Sequence variants of a minibinder against NreB

Target, from the Spirosomataceae oxygen sensor histidine kinase NreB: MRTQKVQDKIARDLHDDVGSTLSSIAILTQVAKNQLANSPEKTQTLLNQISENAQEMLDNMSDIVWTNKTLNDNFEQLIIRMQEFTAKMLEPQNIEYQFNADESLKTIKWSSQKYYDFYMIFKEAINNVAKYAEAKTLTINLLKHQNLLILSIKDNGKGFDLHQQKMGNGIINMKKRAEQLKGFFSISSEIGSGTEIEVKIPISS

Starting binder, 76 residues: HKSPYEIELDRLGERLDRAFSDAAREVEAQIRKARDGKRKRLLEDALRSTRDNQALVKRMVEILKARIRELLRQSA

In silico complex, binder last:
């Protein structure tokens, strides 16, 4: 049975991510201490960064445990989680959205790691809309086409000029996760016309 | 009984707790030296933030240890 190797890998990956975050916090704490005499304001900024890094890791841990508990569930539970996150992030900002999911997706069965990696792409995309898009509407489509799951997220926000701007860390991370899933990530945006991302993931790996 | 991951997290957590305690002691020393009311208030805020971060990181380490134990138990 391969479940033990999968859980051992998840535990190792979690330990490595947490270890890196804890090491960063140790460095930031020392830097904050060293800046104390010169600039209490810079010290406070560093302390806020530590708090944010710790809270983000705790939130990510909650998501990891959740996806492990859905290991035996169908794709429908992932869709429900995505809908709940979308509501949590967008309704307080009065962003109207449609969430459309192809009925044929209900039969998909993925590993816990594949669920987690896909969900993290989705979370980052929704966070980008909530933080940067200044959108009034958002459309989320989950479609099946041949052996591909296609996630598209289109907003009507301010957009940006892809030819003149470097991609932010969030976009780079989404692309990297899509590649880890053996998929493709694309983004289109024009100033004044909003932004659309598209992620294509093989259903069977 | 403890996995290598728990042992590493215990060690890192103790190191972080000492680093926060050292930082808090330095902030307290600067508060005692401060003669400007604005600087003293900023340092008092920094002390509170340092102790809050120490508690938060300690909680984070314990939660992560528990989650790793759960993952490894489920794989058995």
């Amino acid at each position: 049975m391969r479940t033990q190797k999968v859980q051992d890998k998840i535990a190792r990956d979690l330990h490595d991510d947490v270890g890196s975050t804890l090491s960063s916090i140790a460095i930031l704490t020392q830097v904050a201490k060293n800046q104390l005499a010169n600039s209490p304001e810079k010290t406070q900024t560093l302390l806020n960064q530590i708090s944010e890094n710790a809270q983000e890791m705790l939130d990510n841990m909650s998501d990891i445990v959740w996806t492990n508990k859905t290991l035996n569930d169908n794709f429908e539970q992932l869709i429900i989680r995505m809908q709940e996150f979308t509501a949590k992030m967008l309704e307080p900002q009065n962003i109207e959205y449609q969430f459309n999911a192809d009925e044929s997706l209900k039969t998909i069965k993925w590993s816990s790691q594949k669920y987690y990696d896909f969900y993290m792409i989705f979370k980052e995309a929704i966070n980008n809309v909530a933080k940067y898009a200044e959108a009034k509407t958002l459309t989320i489509n989950l479609l099946k086409h041949q052996n591909l799951l296609i996630l598209s997220i289109k907003d009507n926000g301010k957009g940006f000029d892809l030819h003149q701007q470097k991609m932010g860390n969030g976009i780079i991370n989404m692309k990297k996760r899509a590649e880890q899933l053996k998929g493709f990530f694309s983004i289109s945006s024009e100033i004044g016309s909003g932004t659309e991302i598209e992620v294509k993931i093989p259903i069977s790996s | 009984h403890k996995s290598p991951y728990e042992i590493e997290l215990d060690r890192l957590g103790e190191r972080l707790d000492r680093a926060f305690s050292d930082a808090a002691r330095e902030v307290e020393a600067q508060i005692r030296k401060a003669r400007d009311g604005k600087r003293k208030r900023l340092l008092e805020d920094a002390l509170r933030s340092t102790r809050d971060n120490q508690a938060l990181v300690k909680r984070m380490v314990e939660i992560l240890k528990a989650r790793i134990r759960e993952l490894l138990r489920q794989s058995a």

The binder lays two helices along a largely helical site. At the center, binder Leu16, Phe20 and Met60 cover a nonpolar surface that includes target Leu22, Ile25, Ile50 and Met57. The second helix runs from target Pro40 and Gln44 at one end of the site, past target Leu14, Met61 and Val65, to target Gln4 at the other.

All structures, and all judgments of whether a change strengthens, weakens or maintains binding, are computed rather than measured. Each step alters the parent sequence, meaning the best binder up to that point, and is compared with it.

1. F20S with D22S is a predicted loss for binding. Binder Phe20 rests against target Ile25, Thr29 and Ile50, whereas binder Asp22 only grazes target Lys33. The variant cannot be placed reliably. Losing the aromatic ring's nonpolar surface is the likelier cause, though neither change is tested alone.

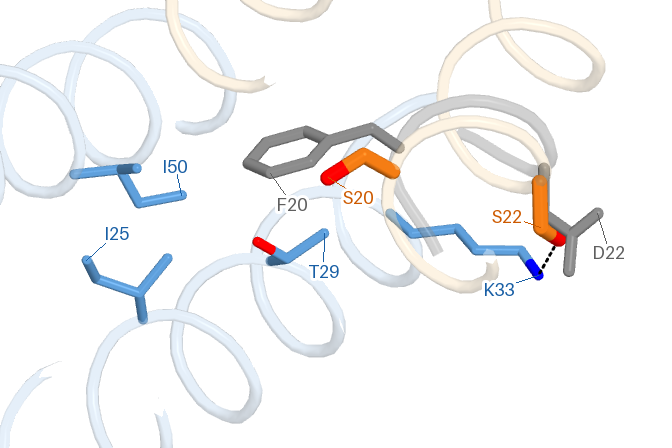
F20S and D22S, with old side chains in gray, new ones in orange, and target Ile25, Thr29, Lys33 and Ile50 in blue. Only one of the repeated predictions is pictured each time, with dashes for its possible hydrogen bonds; the text follows the consensus of the predictions, so the two can differ.

2. The A46L form is expected to grip the target less tightly. Binder Ala46 lightly touches target Thr43, Gln44 and Leu47, and with leucine the binding mode becomes uncertain. A branched hydrocarbon may fit poorly in this partly polar spot.

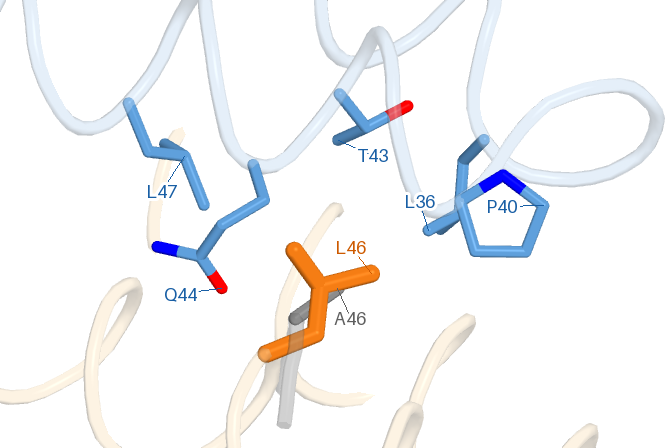
A46L beside target Pro40, Thr43, Gln44 and Leu47.

3. The binder carrying R67E underperforms the parent sequence in modelled binding. Binder Arg67 lies against target Met61 and Val65, while the glutamate form yields no dependable complex. A carboxylate on a shorter side chain plausibly brings charge too near these nonpolar residues.

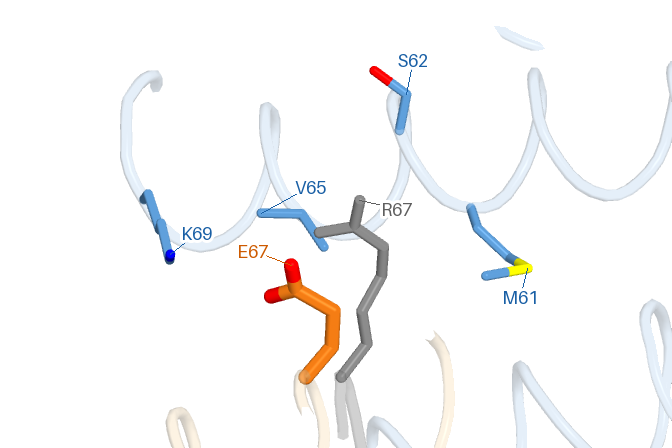
R67E beside target Met61, Ser62, Val65 and Lys69.

4. The predicted effect of A46N on affinity is beneficial. Where alanine made little contact, binder Asn46 hydrogen-bonds to target Gln44 and the backbone of target Pro40, and packs against target Pro40, Thr43 and Leu47. These additions apparently outweigh distant losses, between binder Leu72 and target Ala11 and between binder Ser75 and target Asp8. Since similarly sized leucine fares worse, the polar amide probably makes the difference. A46N is carried forward.

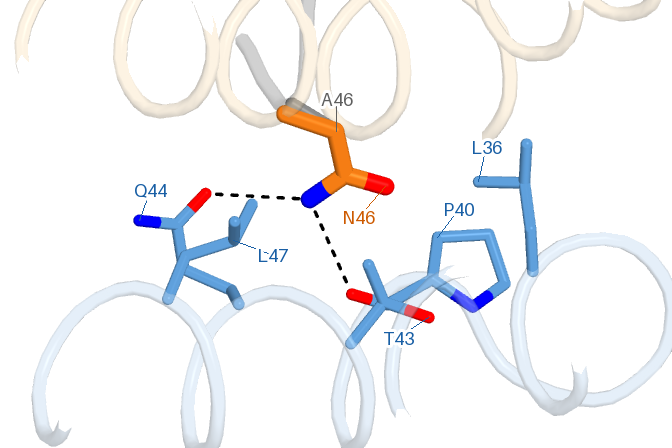
A46N beside target Pro40, Thr43, Gln44 and Leu47.

5. Following R67G and Q74Y, computed binding is about the same. Glycine gives up most of the arginine's contact with target Val65, and tyrosine trades a hydrogen bond to target Gln7 for packing. Binder Ile63 gains target Leu58, while binder Phe20 loses target Ile50. The arginine seems dispensable, suggesting that step 3 reflects the added acid. Neither change is kept.

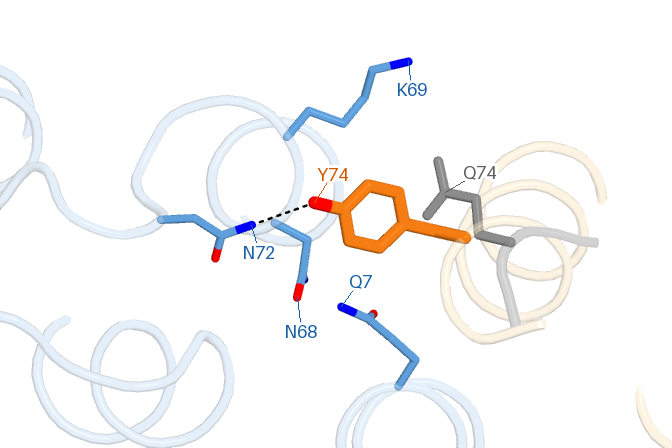
Q74Y beside target Gln7, Asn68, Lys69 and Asn72.

6. L56Y with L71K is a large predicted loss for binding. Binder Leu56 contacts target Ala54 and Leu58, and binder Leu71 contacts target Ile10 and Ala11. No trustworthy arrangement emerges for the variant. Crowding by the ring, charge beside a nonpolar patch, or both could be responsible.

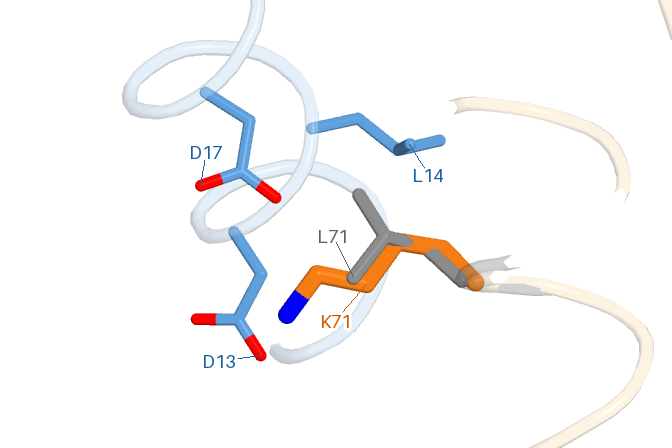
L71K with target Asp13, Leu14 and Asp17.

7. The form with L12Q and D45R is expected to grip the target more tightly. Binder Gln12 preserves the leucine's contact with target Leu22, and binder Arg45 packs against target Gln44, which aspartate scarcely reached. Arginine's length may help, but the two contributions cannot be separated. Both changes enter the parent sequence.

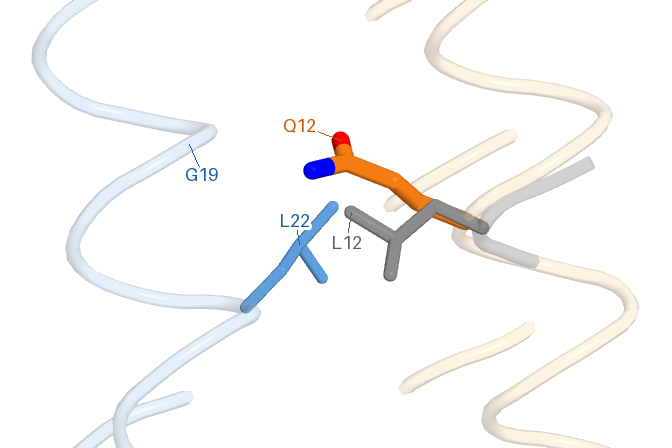
L12Q beside target Gly19 and Leu22.

8. The binder carrying N46L and I68M falls far short of the parent sequence in modelled binding. Leucine cannot reproduce the side-chain hydrogen bonding of binder Asn46 around target Pro40 and Gln44, and methionine replaces an isoleucine seated on target Leu14. The new contacts are unresolved. Step 2 casts suspicion on the leucine, although methionine may contribute.

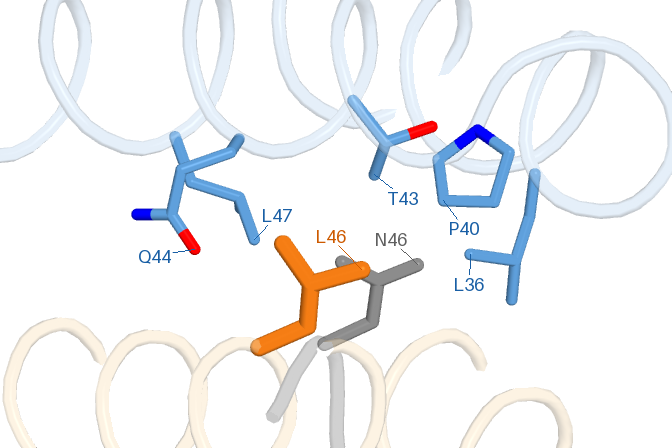
N46L beside target Pro40, Thr43, Gln44 and Leu47.

9. Essentially no effect on affinity is expected from L71F. In the parent sequence, binder Leu71 now touches target Ile10 and Val65. Phenylalanine retains the first and exchanges the second for target Ile64 and Asn68, seemingly an even trade. Leucine stays.

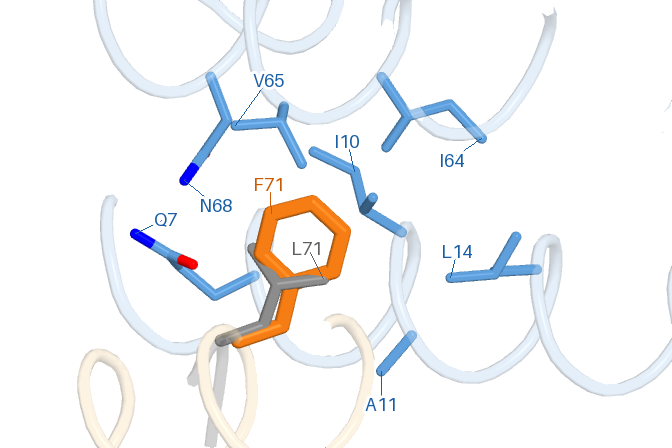
L71F beside target Ile10, Ile64, Val65 and Asn68.

10. Following H1S and L71P, predicted binding is roughly unaltered. Neither residue at binder position 1 engages the target steadily. Proline meets target Gln7 instead of target Ile10 and Val65, while binder Gln30 loses target Ala37 and binder Leu64 loses target Leu14. Proline usually disrupts helices, but may be tolerated this near the chain's end. The changes are not adopted.

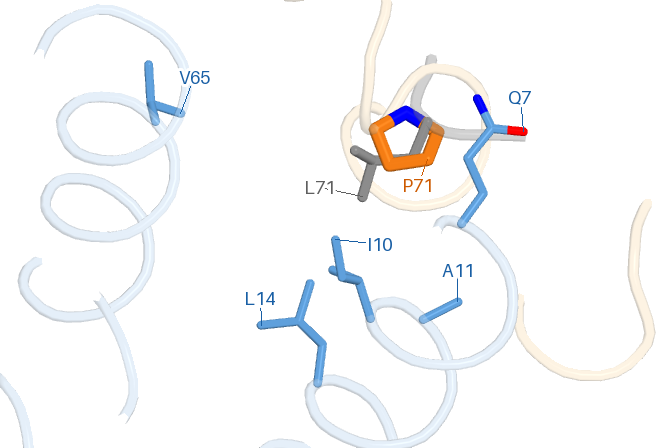
L71P beside target Gln7, Ile10 and Val65.

11. Q12V is a computed loss for binding. Both glutamine and valine contact target Leu22, so the contacts do not explain the result. One possibility is that beta-branched valine suits the helix less well than glutamine or leucine.

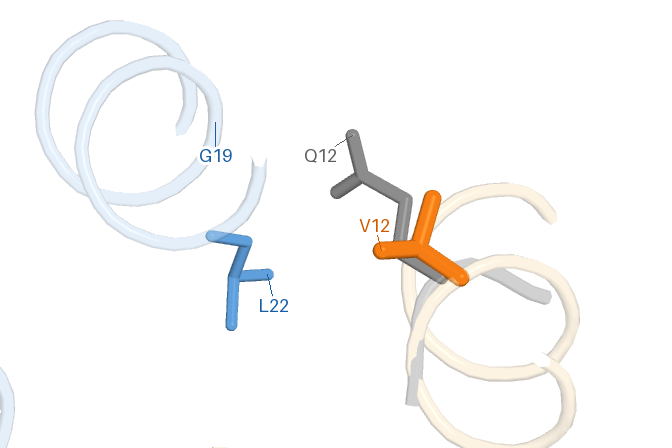
Q12V beside target Gly19 and Leu22.

12. The form with Q30K and M60Y is predicted to grip the target far less tightly. Binder Gln30 lies on target Leu36 and Ala37, and binder Met60 sits among target Leu22, Ala54, Met57 and Leu58. The variant has no well-defined placement. A rigid ring may not fit where flexible methionine does, though a penalty from lysine cannot be excluded.

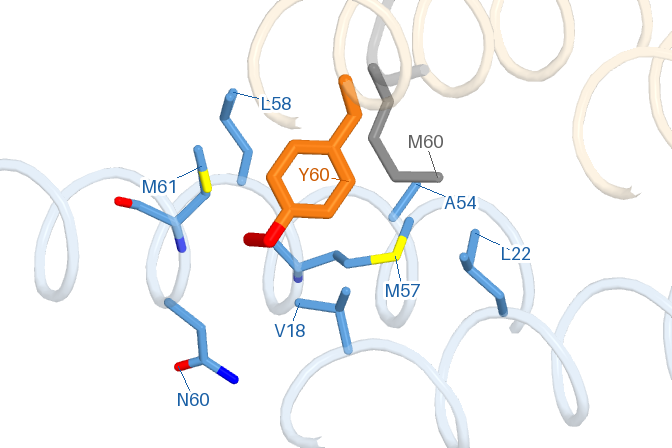
M60Y beside target Leu22, Ala54, Met57 and Leu58.

13. The binder carrying L43K and Q74I greatly underperforms the parent sequence in modelled binding. Binder Leu43 covers target Leu36 and Pro40, and binder Gln74 hydrogen-bonds to target Gln7. Where their replacements sit is uncertain. Because step 5 tolerates losing that hydrogen bond, the charge at position 43 is the stronger suspect.

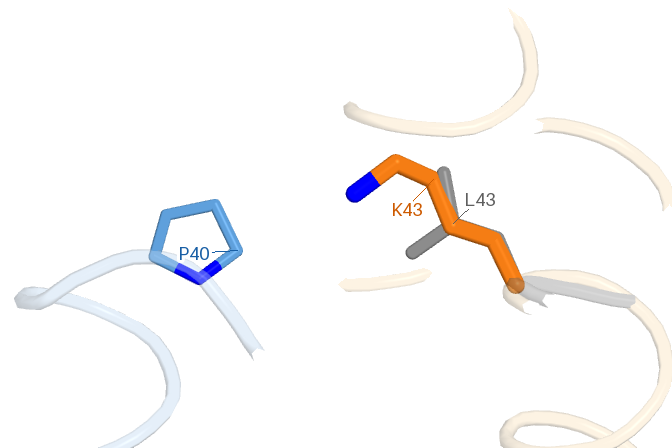
L43K with target Pro40.

14. The expected effect of N53D with M60W on affinity is strongly detrimental. Binder Asn53 hydrogen-bonds to the backbone of target Leu47 and touches target Ile50 and Ser51. The variant gives no reliable complex. Aspartate lacks the amide's donor group, and tryptophan may overfill the methionine's space by target Ala54 and Leu58, so either could account for the drop.

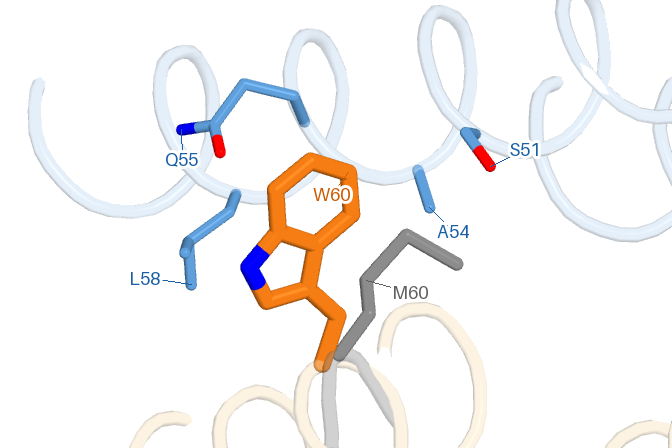
M60W with target Ser51, Ala54, Gln55 and Leu58.

15. Following L64A and R67I, predicted binding is greatly enhanced. Binder Ala64 keeps the leucine's contacts with target Val18 and Met61 but releases target Leu14. Binder Ile67 spans target Leu14, Met61 and Val65, of which arginine in the parent sequence reaches only the last. Elsewhere, binder Gln12 gains a hydrogen bond to the backbone of target Gly19, and binder Met60 and Val61 pick up target Thr21 and Leu22, respectively. Alanine may let the helices settle closer while isoleucine covers the nonpolar patch, but the credit belongs to the pair. Both are carried forward.

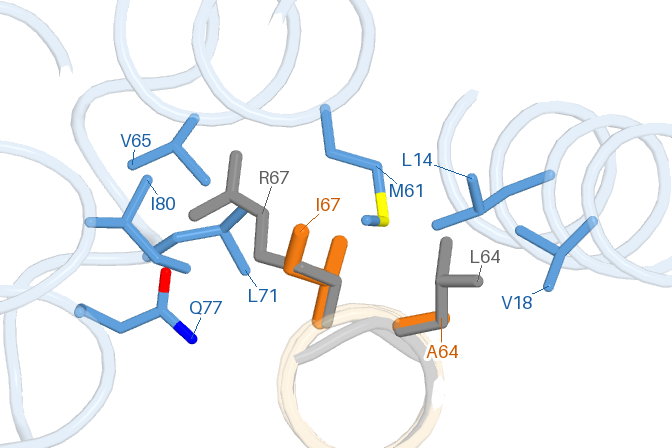
L64A and R67I with target Leu14, Val18, Met61 and Val65.

16. M60L is predicted to be about binding-neutral. Leucine retains target Ala54, Met57 and Leu58, gives up target Thr21 and Leu22, and adds target Met61. A nonpolar side chain of similar size appears to serve equally well. Methionine stays.

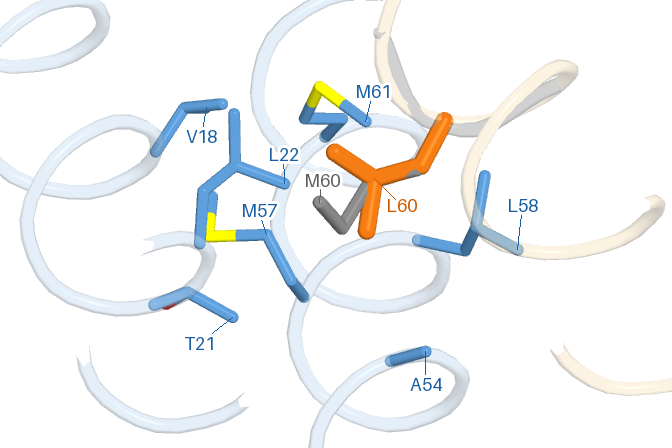
M60L beside target Leu22, Ala54, Met57, Leu58 and Met61.

The best design overall is that of step 15, which carries L12Q, D45R, A46N, L64A and R67I and ranks far above the start in predicted binding.

Final binder: HKSPYEIELDRQGERLDRAFSDAAREVEAQIRKARDGKRKRLLERNLRSTRDNQALVKRMVEIAKAIIRELLRQSA

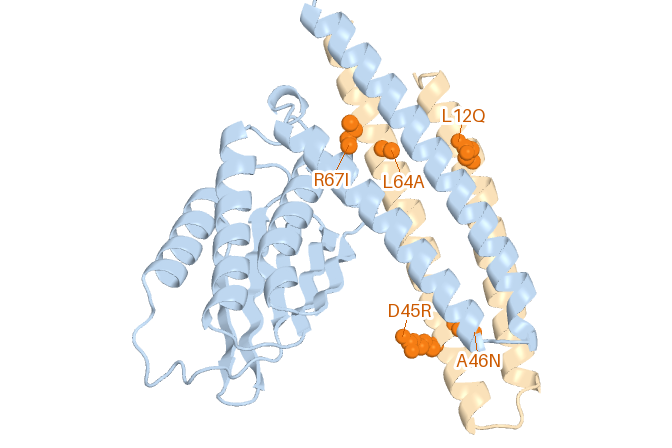
The final complex, with the target in pale blue, the binder in pale orange and side chains that differ from the start as orange spheres.

Against this target, the predictions favor a nonpolar interface with well-placed amides. On the binder, that means methionine or leucine at position 60 and asparagine at 46, hydrogen-bonding to target Pro40 and Gln44. Paired changes also support alanine at 64 with isoleucine at 67, support glutamine at 12 with arginine at 45, and suggest retaining binder Phe20, Leu43, Asn53 and Leu56. Binder position 71 is more permissive, accepting phenylalanine or proline.

The predictions disfavor leucine at 46, glutamate at 67 and valine at 12, each tested alone. With less certainty, because the evidence comes from pairs, they also argue against aromatic rings at 56 or 60, lysine at 43 or 71, aspartate at 53 and serine at 20.